Designing a minibinder against a bacterial acylphosphatase

How do you grip a protein surface that offers so few large side chains? Our site on bacterial acylphosphatase consists largely of two loops and the start of a helix, rich in glycine and alanine. Exposed backbone lies among small greasy patches, with arginines close by, and a binder has to find some way of matching that mixture. Every structure and outcome here is computed, and nothing has been measured.

Here is the target: MPIARFHIEGRVQGVGFRAATRAAAMRIGLVGYAMNRADGSVEVLACGSEAALAELHDWLTIGPALAQVDRVCVSEAPDAVVSNANFEIHRGRDS

And here is our starting minibinder: SEEELRRALERAERRHPRPFGGFGRALARDGVAAVRYALEDRRESDGEELERNPEADRAFDELLRIARA

Predicted structure:
Amino acid sequence: MPIARFHIEGRVQGVGFRAATRAAAMRIGLVGYAMNRADGSVEVLACGSEAALAELHDWLTIGPALAQVDRVCVSEAPDAVVSNANFEIHRGRDS
Amino acid sequence: SEEELRRALERAERRHPRPFGGFGRALARDGVAAVRYALEDRRESDGEELERNPEADRAFDELLRIARA
């Protein structure tokens, strides 16, 4: 199953972004996580079909109503580990 | 309920426009769950800022109780 990493910049923390992303991922059929980073961005790691990942990408460019998404960068993450069967919300690593 | 949350958001935004701006439109566009997500996220990420404004902090807690009911 393909794995993609998304880096989302903008006013994306404190607006329900991670929980909204989890809801979208569950509807689409993706597993992984969403995490706030110390620089104010959100990181999303998602595993699923190419079609499902593309759908998530499209959603991430918009985000929830309170968010202002300025940029979404995506890369393949073939070495990433997705160890669960659901989509989780994580706290940032450096905090 | 959604109606109770909408009325509470209108009151909160009238008294504290900066912290609650946009929540009414978020409710209309994205529904109760999305407002709950935003309130929970703000509480977790911005707790110290809300503590510096106790009136807004109390309003956030009341809105969150309504959104979770």

On the target, the loop from Q13 to G16 leads into a helix bearing R18, A19 and A20. The binder's third helix lies along this stretch, while its second meets the loop from G63 to L66. Each round makes one mutation in the baseline, the best design so far.

We begin with F23->E, in the binder's second helix, where the phenylalanine rests against the target's L66. The variant is predicted to bind far worse. It has no reliable placement on the target, probably because a carboxylate is a poor partner for a leucine.

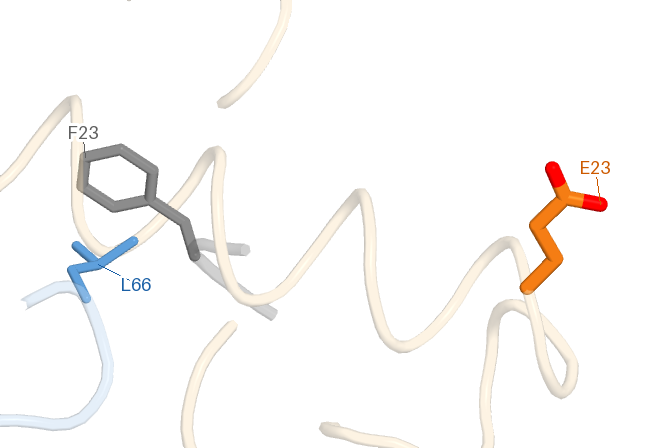
F23->E overlaid on the earlier pose near target L66, with the old side chain gray, the new one orange and target residues blue. In every panel, a dashed line is a polar contact in that particular model; the text goes by what most predictions agree on, which may be fewer bonds.

Next comes A38->N, in the third helix, replacing a methyl group that sits against the target's V15. Predicted binding is much worse, and the complex becomes uncertain. The likely explanation is that this spot has little room for anything larger than alanine.

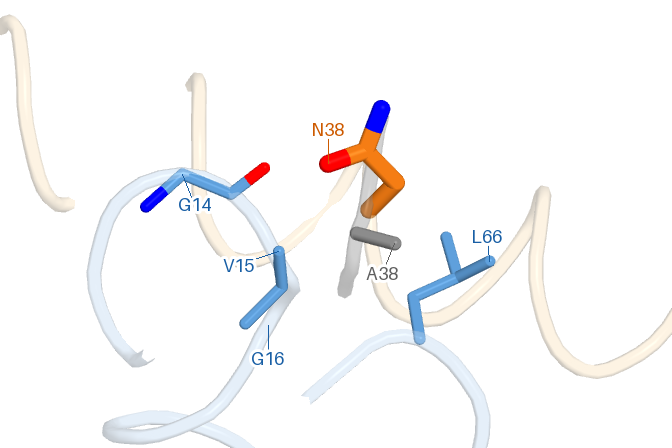
A38->N with target G14, V15, G16 and L66.

Now take D41->T. This binder aspartate nestles against the target's G14 and G16, hydrogen bonds to the backbone of G14, V15 and G16, and forms a salt bridge with R18. With threonine, the design is expected to bind far worse. No convincing pose emerges. Backbone NH groups beside an arginine make a natural pocket for an anion, and a neutral hydroxyl presumably cannot fill that role.

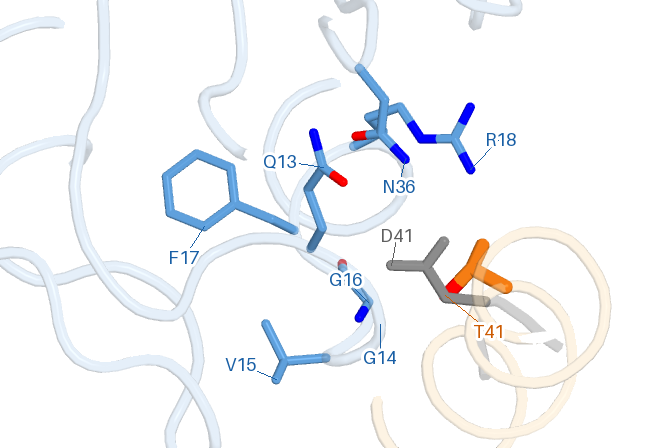
D41->T overlaid on the earlier pose, with target Q13 through R18 and N36.

G21->A changes a binder loop residue that only grazes the target's L66. Predicted binding stays about the same, so we keep the glycine. Alanine also just brushes L66, which suggests that the methyl adds little. Elsewhere, the binder's R42 stops leaning on the target's G14, at no evident cost.

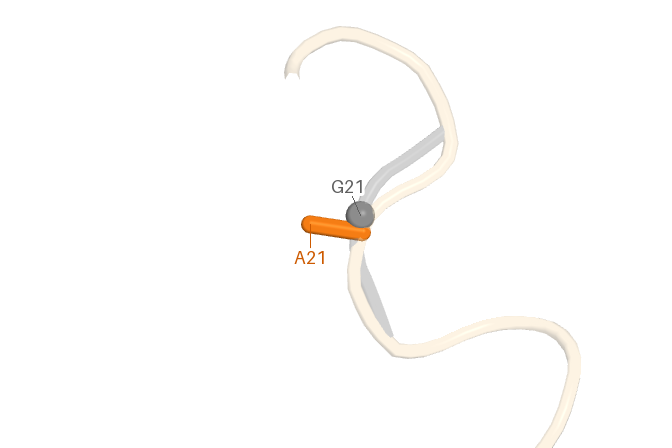
Close-up of G21->A, with no target residue near enough to draw.

With D41->F, we replace the aspartate that engages the target's G14 to G16 backbone and R18. The prediction is for much worse binding. The binder finds no dependable position, as we might expect if a ring with neither charge nor hydrogen bonding groups is unsuited to this pocket.

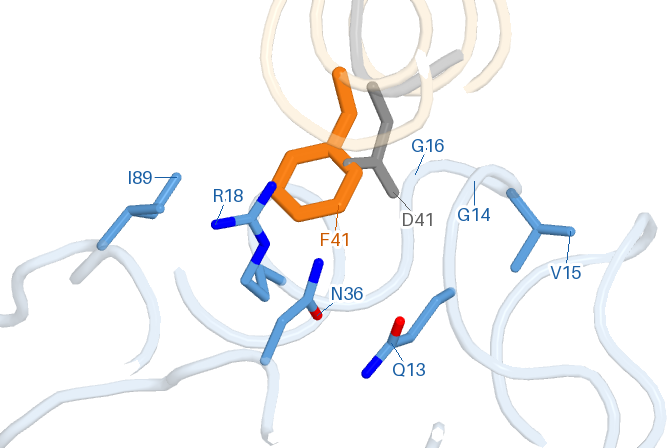
D41->F overlaid on the earlier pose, with target Q13 through G16, R18, N36 and I89.

Over in the second helix, D30->N alters a side chain that hydrogen bonds to the backbone of the target's A65. This variant is predicted to bind far worse, and its placement is unresolved. Asparagine is nearly the same shape as aspartate, so the charge seems to matter. It could strengthen the backbone bond or steady the binder's neighboring arginines.

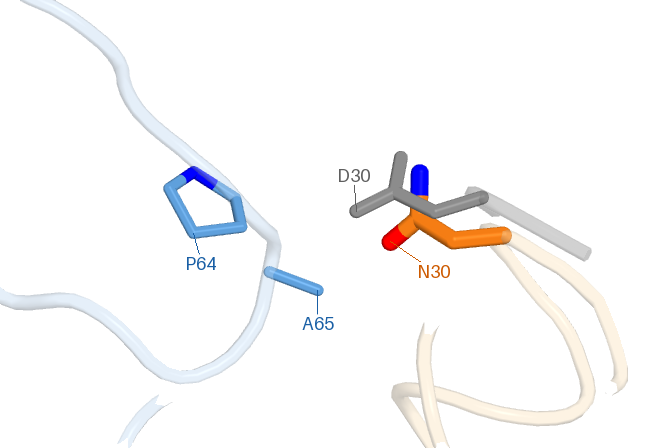
D30->N with target P64 and A65.

D41->Y puts a phenol in place of the carboxylate held by the target's glycine-rich loop and R18. Modelled binding is again far worse, with no trustworthy pose. Tyrosine can hydrogen bond, but it is bulky and neutral, and the missing charge is something it shares with threonine and phenylalanine.

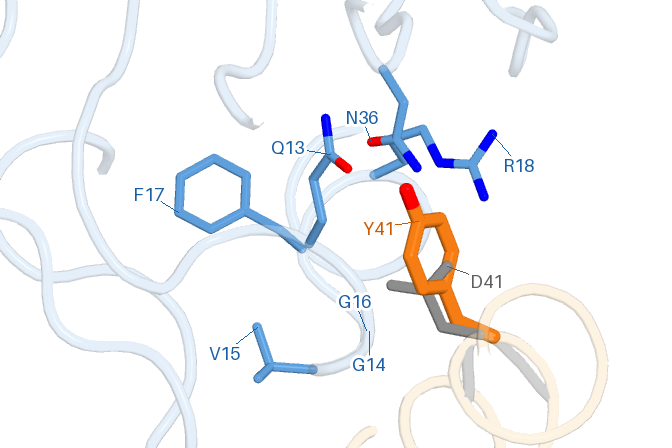
D41->Y overlaid on the earlier pose, with target Q13 through R18 and N36.

Consider R29->L. The binder's arginine lies across the target's A65 and hydrogen bonds to the backbone of G63. Leucine is predicted to bind much worse, leaving the arrangement of the complex in doubt. It keeps some greasy surface, but probably lacks the reach and the hydrogen bond donor that this loop calls for.

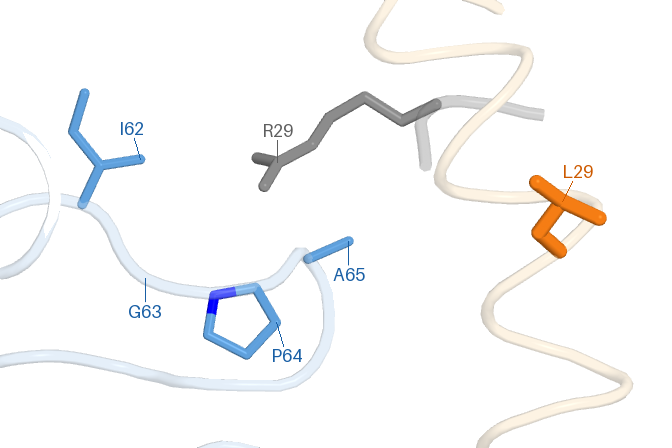
R29->L overlaid on the earlier pose, with target I62 through A65.

A26->L enlarges a binder residue that touches the target's L66. Predicted binding is worse, though the drop is smaller than our earlier losses. Here too the pose is uncertain. Leucine against leucine sounds agreeable, but the gap may only accommodate a methyl group.

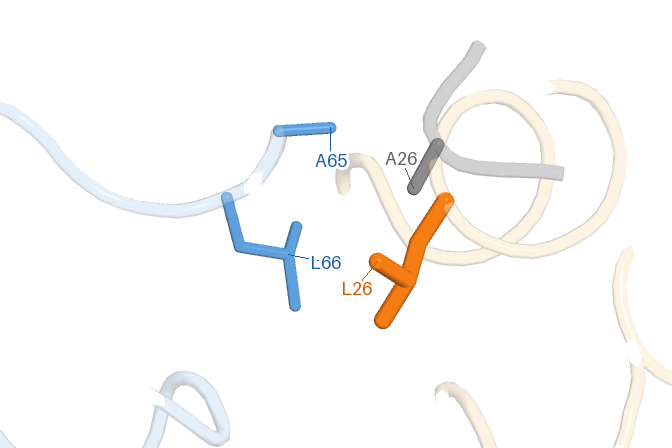
A26->L with target A65 and L66.

We turn to D46->Y, in the third helix, where the aspartate has no consistent contact with the target. The variant is predicted to bind better and becomes the baseline. Tyrosine makes no lasting contact either, so the interface does not explain the gain. Removing a charge from an acidic stretch of the binder might help, but that is a guess.

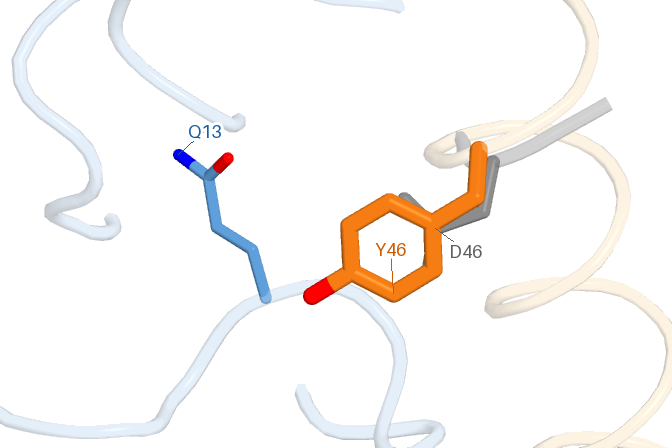
D46->Y with target Q13.

On this background, D41->I swaps out the aspartate paired with the target's loop backbone and R18. The result is far worse predicted binding and no credible pose. Small or large, polar or greasy, each neutral replacement has fared poorly, which points to a need for the compact carboxylate.

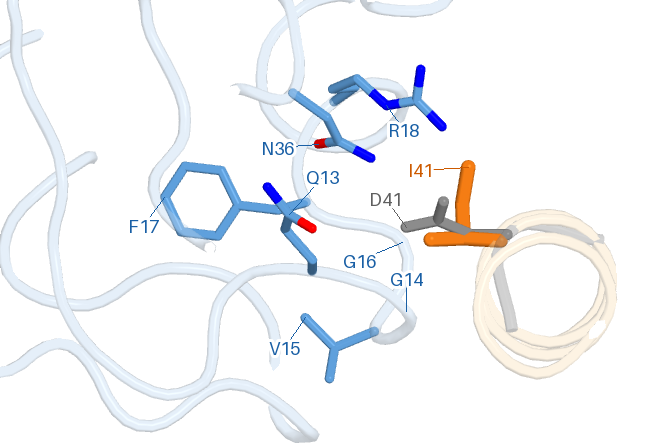
D41->I overlaid on the earlier pose, with target Q13 through R18 and N36.

A38->N returns, now in the baseline carrying Y46, where the alanine only lightly touches the target's G14, V15, G16 and L66. Once more the design is expected to bind much worse, and it cannot be placed reliably. Light contact evidently need not mean spare room.

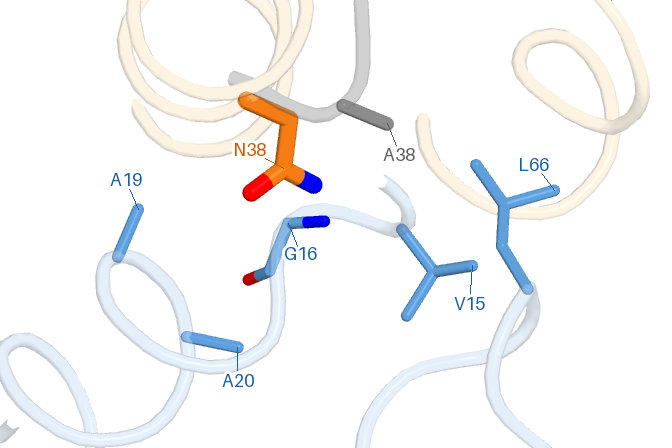
A38->N with target V15, G16, A19, A20 and L66.

R42->E reverses a charge on the binder. The arginine rests on the target's G14 and hydrogen bonds to its backbone, while sitting near the like charge of R11. Glutamate is predicted to bind far worse, with no settled pose. Pairing with R11 looks attractive on paper, but glutamate cannot donate a side-chain hydrogen bond to G14, and it may also repel the binder's nearby acids.

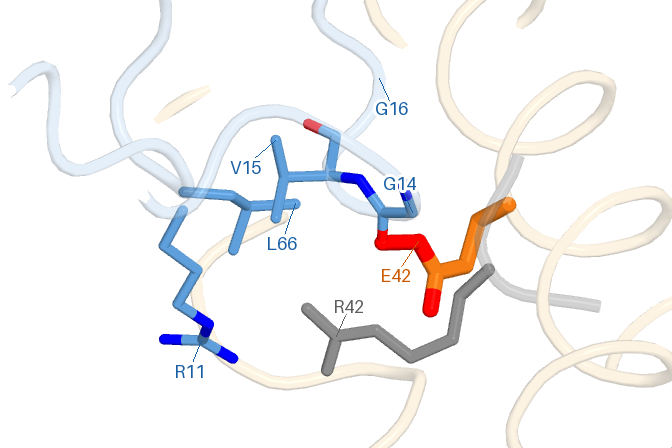
R42->E with target R11, G14, V15, G16 and L66.

A38->L offers a larger hydrophobic group where alanine skims the target's G14 to G16 and L66. Computed binding is much worse, and the pose is again doubtful. Since polar asparagine and greasy leucine both do badly, size is the likeliest common cause.

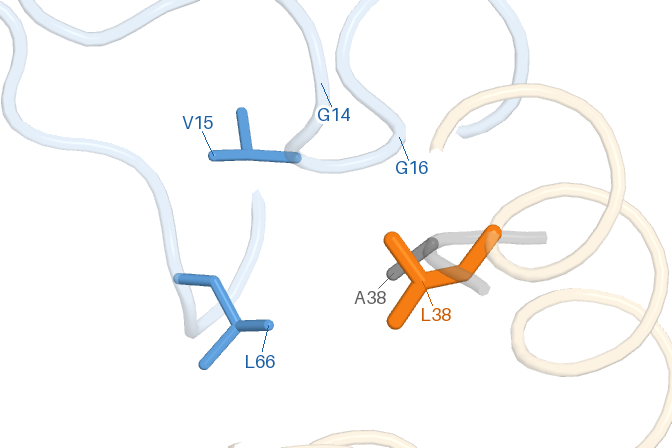
A38->L with target G14, V15, G16 and L66.

One helical turn away, A34->Q replaces a binder alanine that has no regular contact with the target. This design is predicted to bind better, and we carry it forward. Glutamine hydrogen bonds to the backbone of the target's G16 and lies against A20. It appears to span a gap that alanine leaves open, bringing an amide to an available backbone group.

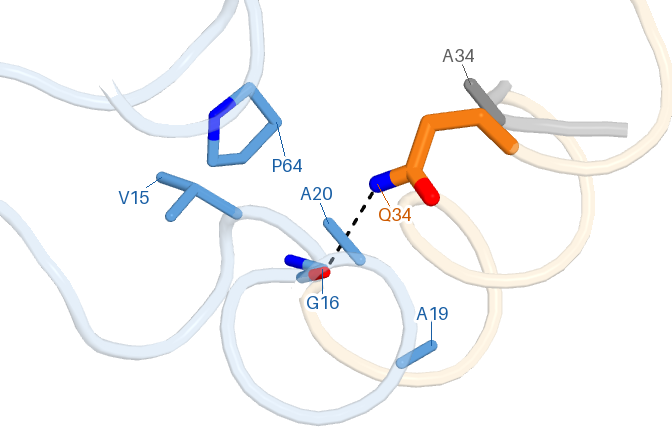
A34->Q with target V15, G16, A19, A20 and P64.

In the second helix, A28->E changes another alanine without a persistent target contact. Predicted binding improves, making this the new baseline. The glutamate forms no steady contact of its own, and the binder's E44 actually loses a salt bridge with the target's R91. The contacts leave this gain unexplained, although pairing with the binder's own arginines could stabilize the helix.

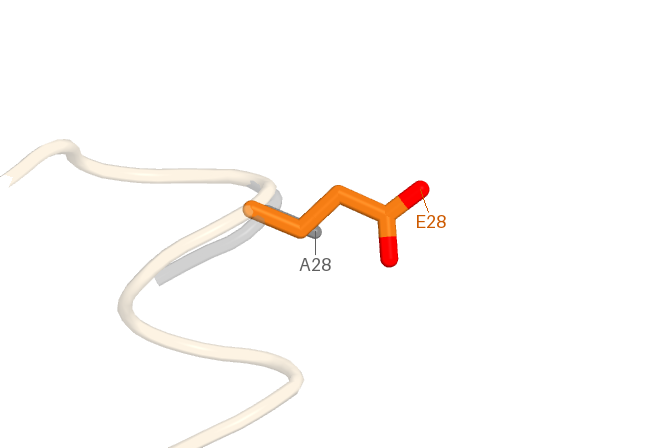
Close-up of A28->E, with no target residue near enough to draw.

Q34->M replaces the glutamine that bonds to the target's G16 backbone and touches A20. Methionine is predicted to bind far worse, so glutamine stays. The contact with A20 survives, but the hydrogen bond is gone. Meanwhile the binder's D30 settles against the target's A65, and its E44 regains the bridge to R91, without making up the loss. The advantage of glutamine therefore seems to lie in its amide.

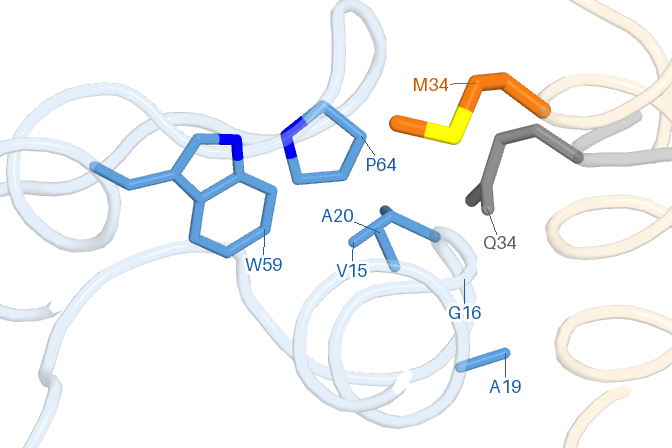
Q34->M with target V15, G16, A19, A20, W59 and P64.

The best design overall combines D46->Y, A34->Q and A28->E. It is predicted to bind far better than the starting design, and its interface is modelled with confidence.

Its sequence is: SEEELRRALERAERRHPRPFGGFGRALERDGVAQVRYALEDRRESYGEELERNPEADRAFDELLRIARA

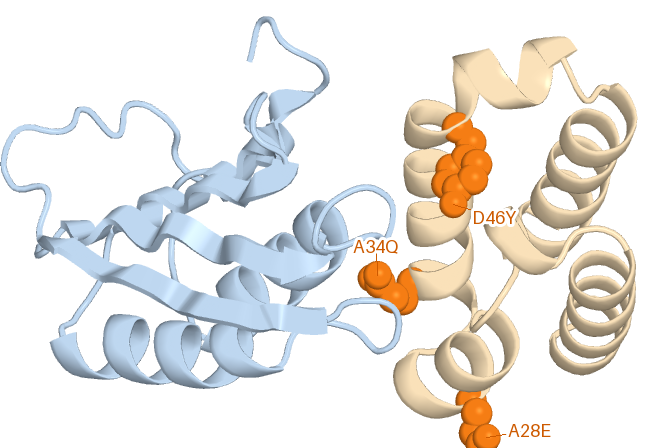
The final complex, with the target pale blue, the binder pale orange and the side chains that differ from the start as orange spheres.

So what does this target want? The predictions favor a binder that satisfies its exposed backbone. At the glycine-rich loop, that means a carboxylate at binder position 41, also paired with the target's R18, an amide at 34 for G16, and an arginine at 42 for G14. At the other loop, they favor the binder's R29 reaching G63 and D30 reaching A65. The binder's R25 also bonds to the A65 backbone, its Y37 rests on A19 and its E44 pairs with R18, though these positions go untested.

Around those polar contacts, the models prefer the binder's hydrophobic F23 against the target's L66, and small alanines at 26 and 38. They also favor Y46 and E28, for reasons the contacts do not reveal. What they argue against is crowding the alanine positions, putting a charge at 23, neutralizing D30 or D41, reversing the charge at 42, and trading a hydrogen bond to the target's backbone for a merely greasy side chain.